# Fitting a minibinder to an archaeal SRPBCC family protein

A tryptophan sits in a loop of our target, an SRPBCC family protein from Archaea, offering its broad ring to a 70-residue minibinder. Nearby lie aromatic strand residues and a helix mixing hydrophobic and charged side chains. Every structure and binding effect here is computed, not measured.

Target sequence: MPIPATRVTVDSVDVSTVVYVSPAEVYEFLMDFPGYARYSKYLTDVEQRGDGTPGTQYALRFAWWKLSYTARSEVVAVDPPDQIDWKITKDLDATGRWRITSLPEERPEDEDHATEVRLTVNFDPGSASSSALDLPRLVSMDWVIEKVKPLIQEEAERVVERIVADLEGRRRDVELTIHTSPDAV

Starting binder: SLIYYIIVQFLAAQAEDAINGGDDEEDKKRLKKIKEILEYILKAAEENGMEDSKFGQFVRYVYEANFGDN

The predicted pose of the binder on its target:
Amino acid sequence: MPIPATRVTVDSVDVSTVVYVSPAEVYEFLMDFPGYARYSKYLTDVEQRGDGTPGTQYALRFAWWKLSYTARSEVVAVDPPDQIDWKITKDLDATGRWRITSLPEERPEDEDHATEVRLTVNFDPGSASSSALDLPRLVSMDWVIEKVKPLIQEEAERVVERIVADLEGRRRDVELTIHTSPDAV
Amino acid sequence: SLIYYIIVQFLAAQAEDAINGGDDEEDKKRLKKIKEILEYILKAAEENGMEDSKFGQFVRYVYEANFGDN
């Protein structure tokens, strides 16, 4: 790759999909962070402190195989039904946004709505703490990341399919759109 | 760092899921990909003197649990 620094600076996520329910229904689903645990086998529990308004805090417990990790987040701002802003408050500086946009031009004739749901997450990779157990940067982690990305995308699509099935009341294939800009890659 | 542990844990969970999913071709392709990634990580850990670290031992454990003897 002619610009390795660009690949090691993957400090953002920008993905979207289209669902066939109203923006208000999407907003109500996305504000129910504890409900996310029903759709991912790896997110086992979410504790909530607050009512979903700005300042609400969450502890999200993940379990993968033998590792348990608790992430912590806080709702920063909301603009119902269009937007939810949140941040990670433990171990990593990251900000995220759910953006919800009516997309009537994408509406199938037999559906009442088409709504784009877009997730952006921005990371500060230098914000991770350096620790005595910090592993050396492996020379070819770009290769590992490139090989893992399709597995992550497939898992994310399975999660979204489960969510869509509950929201729309029927199963269908879903496709995640990954928004890559030249400056972000 | 934490990202390396998350990646390996994710791979372990994906391998377990594919093994439990039966013998279809997509699960076999996924397992082969996971095996290649773990072998690469194991080699990188050895080359950086990390095979005896908690990370290196964890990756070895994951690999042997899912791909041992092959």
């Amino acid at each position: 790759m002619p610009i390795p620094a660009t690949r090691v600076t993957v400090d953002s996520v920008d993905v979207s999909t289209v669902v066939y329910v109203s923006p208000a229904e999407v907003y109500e689903f996305l504000m129910d962070f504890p409900g996310y645990a029903r759709y991912s086998k790896y997110l086992t529990d979410v504790e909530q402190r607050g009512d979903g308004t700005p300042g609400t805090q969450y502890a999200l417990r993940f379990a993968w195989w033998k590792l348990s990790y608790t992430a912590r987040s806080e709702v920063v701002a909301v603009d119902p039904p269009d937007q939810i802003d949140w941040k990670i408050t433990k171990d990593l500086d990251a900000t995220g946004r759910w953006r919800i946009t009516s997309l009537p031009e994408e509406r199938p004739e037999d559906e009442d709505h088409a709504t784009e749901v877009r997730l952006t997450v921005n990371f500060d990779p230098g914000s991770a703490s350096s620790s005595a157990l910090d592993l050396p940067r492996l020379v070819s982690m770009d290769w590992v990341i490139e090989k893992v990305k399709p597995l992550i995308q497939e898992e994310a699509e399975r999660v979204v399919e489960r969510i869509v099935a509950d929201l729309e009341g029927r199963r269908r294939d879903v496709e995640l759109t990954i928004h890559t800009s030249p400056d972000a890659v | 760092s934490l990202i390396y542990y998350i990646i390996v844990q994710f791979l372990a969970a994906q391998a377990e899921d594919a093994i439990n999913g039966g013998d279809d071709e997509e699960d076999k392709k996924r397992l082969k990909k996971i095996k290649e990634i773990l072998e690469y990580i194991l080699k990188a850990a050895e080359e950086n003197g990390m095979e005896d670290s908690k990370f290196g031992q964890f990756v070895r454990y994951v690999y042997e649990a899912n791909f041992g003897d092959n």

That tryptophan is target Trp65, and binder helices 1 and 3 meet it. Helix 1 also reaches the target helix around Val148, as does helix 2. Every mutation is in the binder, and each mutant is made from and compared with the running best, initially the starting design.

## p.Phe10Glu, p.Arg30Gln and p.Ala44Thr

Problem: Does the binder bind the target better with p.Phe10Glu, p.Arg30Gln and p.Ala44Thr?

Solution: No, it is predicted to bind far worse. Binder Phe10, in helix 1, rests against target Val148, Leu151, Ile152 and Glu155. In helix 2, Arg30 touches target Leu151 and Ala44 grazes target Leu138. The mutant cannot be placed reliably. Burying glutamate in a greasy patch beside another glutamate is plausibly costly, though any of these mutations could contribute. We keep the starting design.

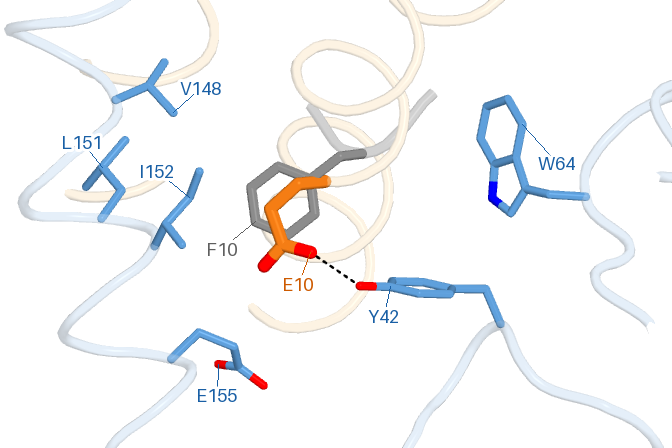
Here is p.Phe10Glu, old side chain gray and new orange, with target residues including Val148, Leu151 and Ile152 in blue. Throughout, dashed lines are the polar contacts of just the one model drawn; the text follows the consensus of the predictions, so the two can differ.

## p.Gln9Ile, p.Phe10Leu and p.Tyr40Lys

Problem: Should we expect p.Gln9Ile, p.Phe10Leu and p.Tyr40Lys to boost binding?

Solution: No, expect a steep decline. No trustworthy pose emerges, so consider what is removed. Binder Gln9 hydrogen-bonds to the backbone of target Lys66 and Leu67, which an isoleucine side chain cannot do. Binder Tyr40 hydrogen-bonds to target Ser140 and covers Trp143 and Val144. Its ring goes, along with that of binder Phe10. We cannot apportion blame, and we keep none of them.

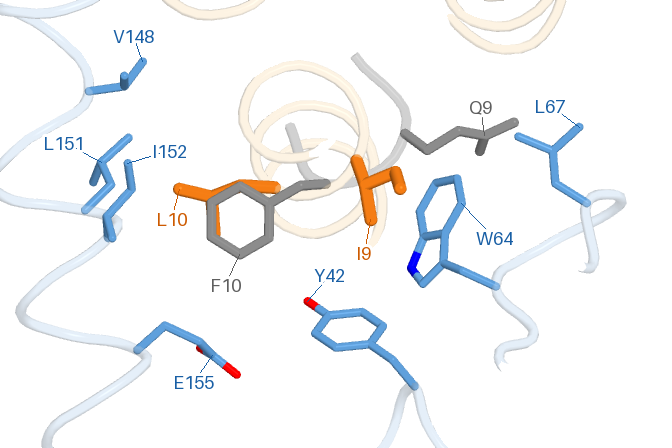
The mutations p.Phe10Leu and p.Gln9Ile appear with target Trp64, Leu67, Val148 and Ile152.

## p.Phe10Val

Problem: After p.Phe10Val, does the binder bind the target more or less avidly?

Solution: Far less avidly, the prediction says. Changing binder Phe10 alone is enough to leave no convincing pose. Valine is hydrophobic too, but probably too short to span target Val148, Leu151 and Ile152, and its branching suits a helix less well. Phenylalanine stays.

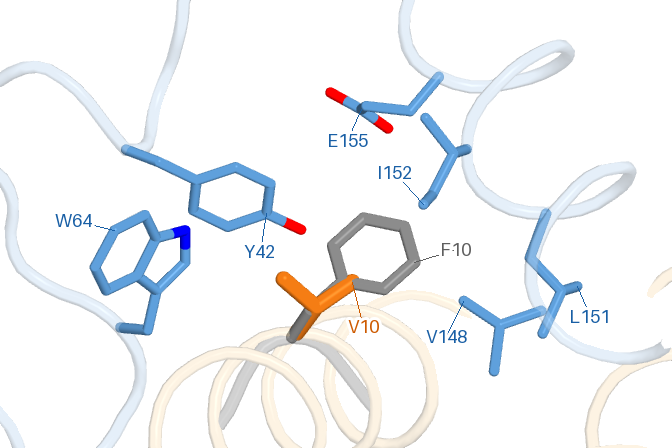
The p.Phe10Val mutant is laid onto the earlier pose beside target Val148, Leu151 and Ile152.

## p.Gln9Tyr and p.Val62Trp

Problem: What would you expect if the binder carried p.Gln9Tyr and p.Val62Trp?

Solution: Expect weaker binding, likely. Binder Tyr9 trades glutamine's backbone partners, target Lys66 and Leu67, for Ala63 and Trp64. In helix 3, Trp62 reaches target Trp64 as well as Trp65. However, binder Tyr61 loses target Lys66, and binder Ala65 loses target Trp65. Perhaps the added bulk crowds this loop. We discard both.

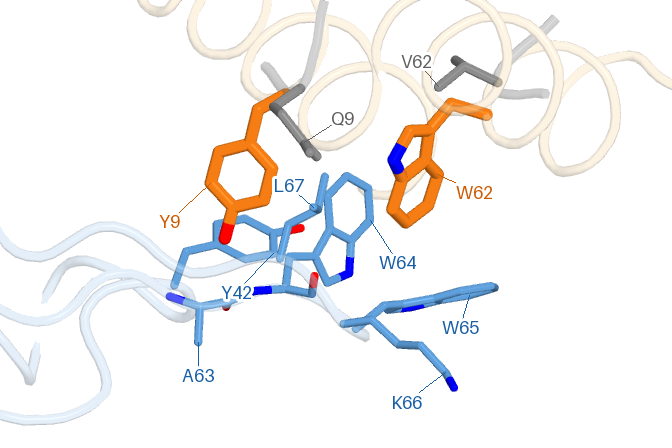
The mutations p.Gln9Tyr and p.Val62Trp are drawn with target Tyr42 and Ala63 through Leu67.

## p.Asp17Trp

Problem: True or false: p.Asp17Trp strengthens binding to the target.

Solution: False; predicted binding gets weaker. Binder Asp17, in helix 1, forms a salt bridge with target Lys41. Tryptophan instead lies against target Glu155, Arg158 and Arg162. A ring among charged side chains seems a poor exchange, even though binder Arg30 gains a salt bridge to target Glu154. Aspartate stays.

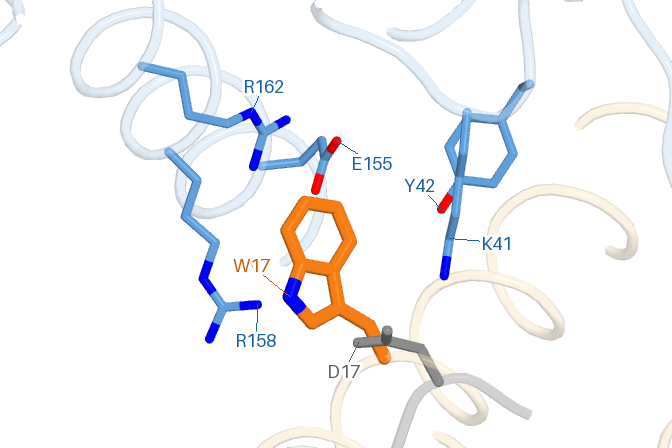
This view shows p.Asp17Trp with target Lys41, Glu155, Arg158 and Arg162.

## p.Leu2Phe and p.Glu36Asp

Problem: Does the binder bind better with p.Leu2Phe and p.Glu36Asp?

Solution: No, modelled binding is about the same. Near the start of helix 1, phenylalanine meets target Tyr69 as leucine does. In helix 2, either acid only skims target Trp143. Both swaps seem to preserve existing roles, and a new contact from binder Glu16 to target Trp65 brings no evident gain. Neither is adopted.

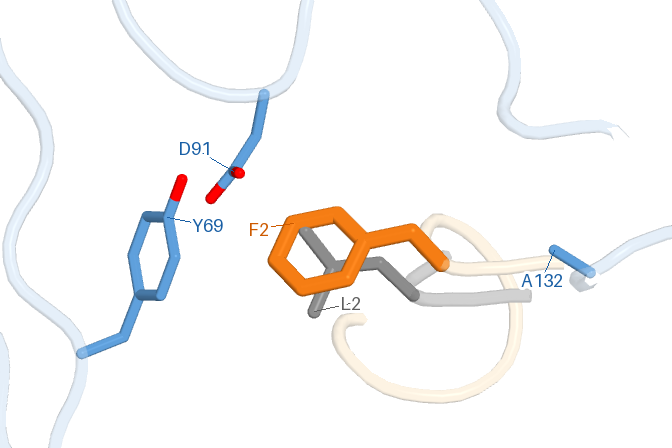
Target Tyr69, Asp91 and Ala132 are shown around p.Leu2Phe.

## p.Tyr4Trp and p.Phe55Met

Problem: Should we expect a boost from p.Tyr4Trp and p.Phe55Met?

Solution: No, expect little change in binding. In helix 1, Trp4 keeps tyrosine's contact with target Met141 and adds Leu135 and Val144. But in helix 3, Met55 gives up phenylalanine's hold on target Leu135, while binder Tyr40 and Ile41 stop packing against target Ser140 and Val144, respectively. Gains and losses may cancel. The starting design remains the running best.

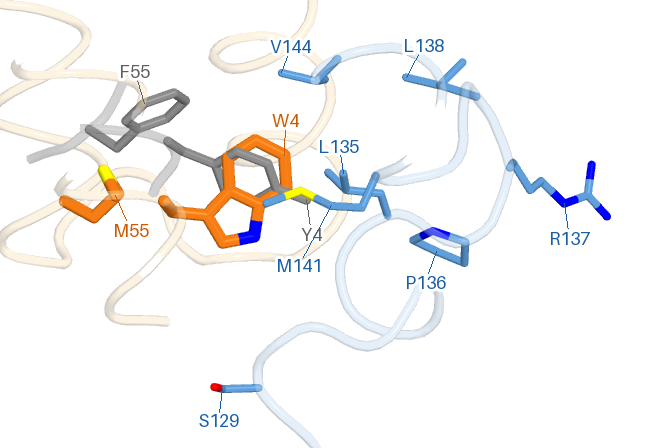
The mutations p.Tyr4Trp and p.Phe55Met appear with target Leu135, Met141 and Val144.

## p.Ala44Leu and p.Asn66Phe

Problem: After p.Ala44Leu and p.Asn66Phe, does the binder bind more or less avidly?

Solution: More avidly, by prediction. Binder Ala44 hardly reaches target Leu138, whereas leucine settles against it and Ser140. In helix 3, Asn66 only brushes target Trp65, whereas phenylalanine packs against it. Larger hydrophobic side chains probably fill spare room, outweighing the contacts lost by binder Phe10 with target Glu155 and by binder Ala65 with target Trp65. Neither earns sole credit, and both enter the running best.

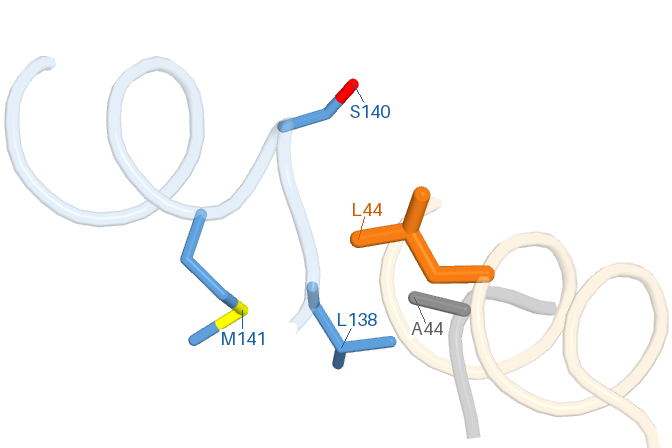
This close-up shows p.Ala44Leu with target Leu138, Ser140 and Met141.

## p.Leu11Lys

Problem: What would you expect from applying p.Leu11Lys?

Solution: Expect much weaker binding, probably. Binder Leu11, in helix 1, makes only glancing contact with target Val148 and Leu151, yet the mutant has no dependable pose. Such light contact does not explain so large a loss. Lysine may bring charge into a hydrophobic seam or disturb the binder's own fold. Leucine stays.

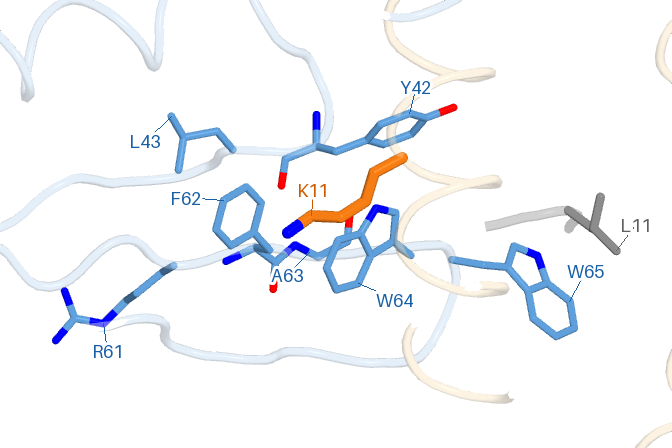
The p.Leu11Lys mutant is overlaid on the earlier pose, with target Tyr42, Leu43 and Arg61 through Trp65 drawn.

## p.Phe10Leu, p.Met50Ile and p.Lys54Tyr

Problem: True or false: p.Phe10Leu, p.Met50Ile and p.Lys54Tyr together strengthen binding.

Solution: False; computed binding gets far weaker. Binder Phe10 now spans target Tyr42, Val148, Leu151 and Ile152, but leucine retains only Ile152. In the binder's loop, Ile50 touches target Leu138 instead of methionine's partners, Leu135 and Pro136. Position 54, in helix 3, has no lasting contact either way. The missing ring is the likeliest cause, since every replacement of it accompanies a large loss. We adopt none.

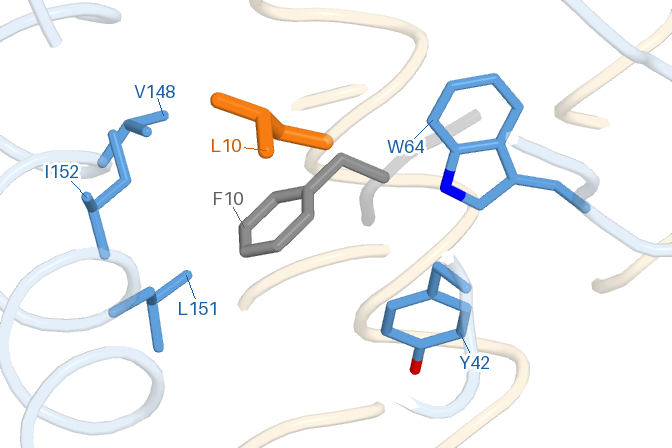
Target Tyr42, Trp64, Val148, Leu151 and Ile152 are drawn around p.Phe10Leu.

## p.Ala13Asp and p.Ala65Glu

Problem: Does the binder bind better with p.Ala13Asp and p.Ala65Glu?

Solution: No, about the same, as modelled. In helix 1, Ala13 touches target Tyr42 and Trp64, while aspartate hydrogen-bonds to target Tyr42 and forms a salt bridge with Lys41. Binder Glu65 leans on target Trp65, which alanine now scarcely reaches, but binder Leu44 loses target Leu138. The cost of stripping water from these acids may offset their contacts. Both alanines stay.

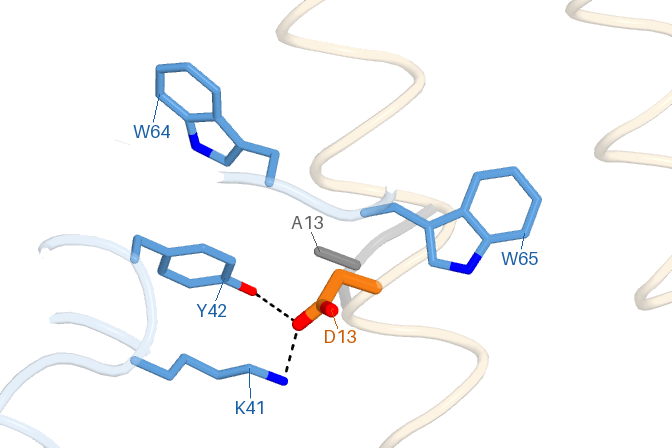
Here p.Ala13Asp appears with target Lys41, Tyr42, Trp64 and Trp65.

## p.Gln9Gly

Problem: Should we expect p.Gln9Gly to boost binding?

Solution: Yes, a boost is predicted. In the running best, Gln9 hydrogen-bonds to the backbone of target Lys66 and rests against Lys66 and Leu67. Glycine merely grazes target Trp64, Trp65 and Leu67. Binder Leu11 and Ala65 regain target Val148 and Trp65, respectively, although other contacts go, including the hydrogen bond from binder Gln14 to target Arg158.

The contacts alone do not explain the gain. Removing bulk may let helix 1 seat more comfortably, which would fit the poorer mutants containing isoleucine or tyrosine here. We carry glycine forward.

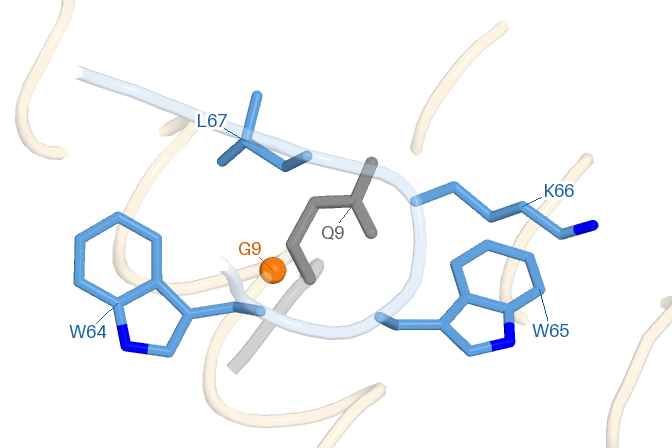
This view shows p.Gln9Gly beside target Trp64, Trp65, Lys66 and Leu67.

## p.Lys33Tyr, p.Tyr40His and p.Met50Val

Problem: After p.Lys33Tyr, p.Tyr40His and p.Met50Val, is binding more or less avid?

Solution: More avid, it seems from the computation. Binder Lys33, in helix 2, hardly touches the like-charged target Lys147. Tyrosine hydrogen-bonds to that residue's backbone and lies against both it and target Leu151. Binder His40 keeps target Trp143 but drops Val144, and binder Val50 keeps target Pro136 but drops Leu135. Binder Glu16 and Tyr61 also pick up target Trp65 and Lys66, respectively. The new tyrosine is an attractive explanation, but no mutant isolates it. All three join the running best.

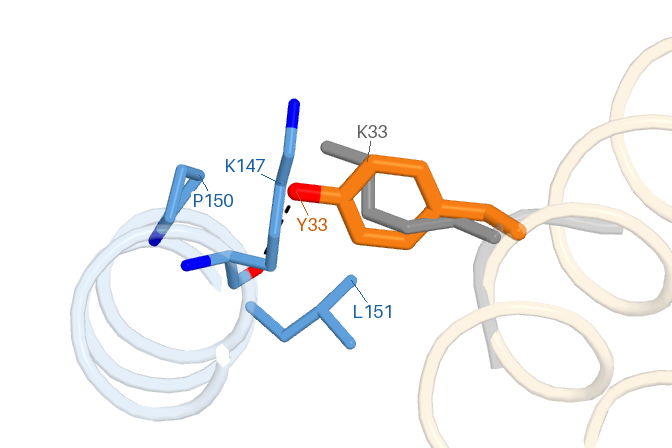
Target Lys147, Pro150 and Leu151 are shown with p.Lys33Tyr.

## p.Leu44Lys, p.Ser53Arg and p.Phe58Met

Problem: What would you expect from p.Leu44Lys, p.Ser53Arg and p.Phe58Met?

Solution: Expect weaker binding, likely. Binder Leu44 now lightly touches target Ser140, Met141 and Val144, while lysine brushes only Ser140. Binder loop residue 53 meets target Asp134 either way, and Met58, in helix 3, engages target Leu67 more than phenylalanine does. Among other shifts, binder Phe10 loses target Trp64. That loss, or charge beside a hydrophobic patch, may be responsible. The running best stands.

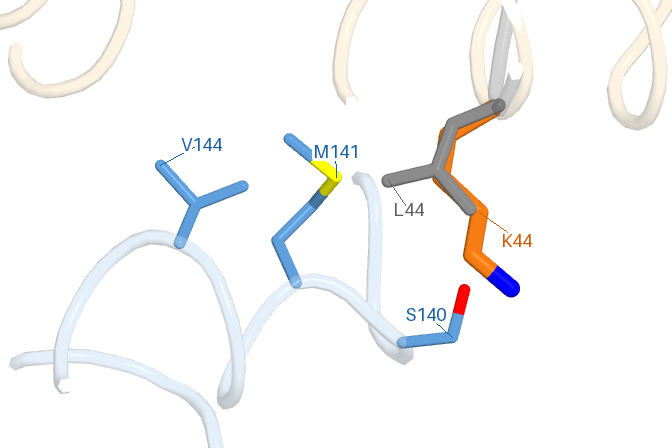
Here p.Leu44Lys is drawn with target Ser140, Met141 and Val144.

## p.Leu2Met and p.Glu16Phe

Problem: True or false: p.Leu2Met and p.Glu16Phe strengthen binding.

Solution: False; modelled binding weakens. Binder Met2 keeps target Tyr69 and adds Asp91, while binder Phe16 meets target Trp65 as glutamate does. Between them, despite some gains nearby, binder Ile6 loses target Trp64, and binder Phe10 loses target Tyr42 and Trp64. The mutations may shift helix 1 away from these rings. We keep neither.

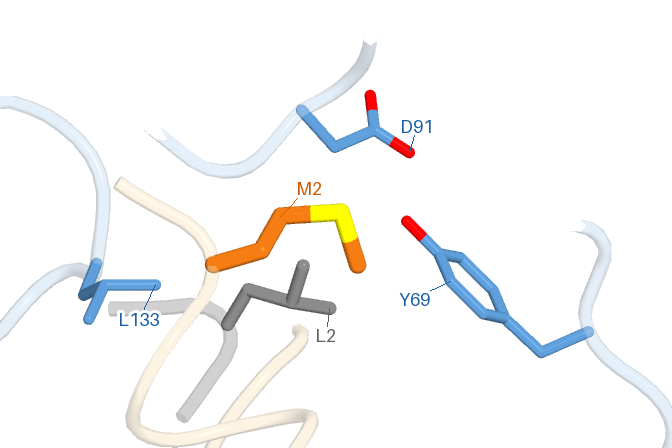
This close-up shows p.Leu2Met with target Tyr69, Asp91 and Leu133.

## What this target wants

The overall best carries p.Gln9Gly, p.Lys33Tyr, p.Tyr40His, p.Ala44Leu, p.Met50Val and p.Asn66Phe. It is predicted to bind far better than the start, through a confidently modelled interface.

Final binder: SLIYYIIVGFLAAQAEDAINGGDDEEDKKRLKYIKEILEHILKLAEENGVEDSKFGQFVRYVYEAFFGDN

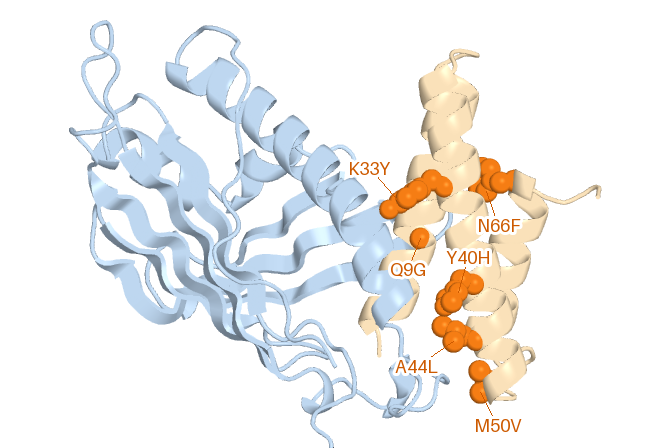
The final complex shows the target in pale blue and the binder in pale orange, with side chains that differ from the start as orange spheres.

The predictions favor phenylalanine at binder position 10, bridging target Tyr42 and Trp64 to Val148, Leu151 and Ile152. Around it in helix 1, they favor glycine at 9, hydrophobic leucine at 11, and aspartate at 17 to pair with target Lys41.

On evidence from combined mutations, they also favor binder Phe66 against target Trp65, binder Leu44 near target Ser140, and binder Tyr33 against target Lys147, with histidine at 40 and valine at 50 at least tolerated.

They argue against shrinking binder position 10, placing charge at 10, 11 or perhaps 44, enlarging 9 and 62 together, and trading the salt bridge at 17 for bulk. Extra contacts alone do not ensure better predicted binding, and they seem most useful when helix 1 keeps its fit.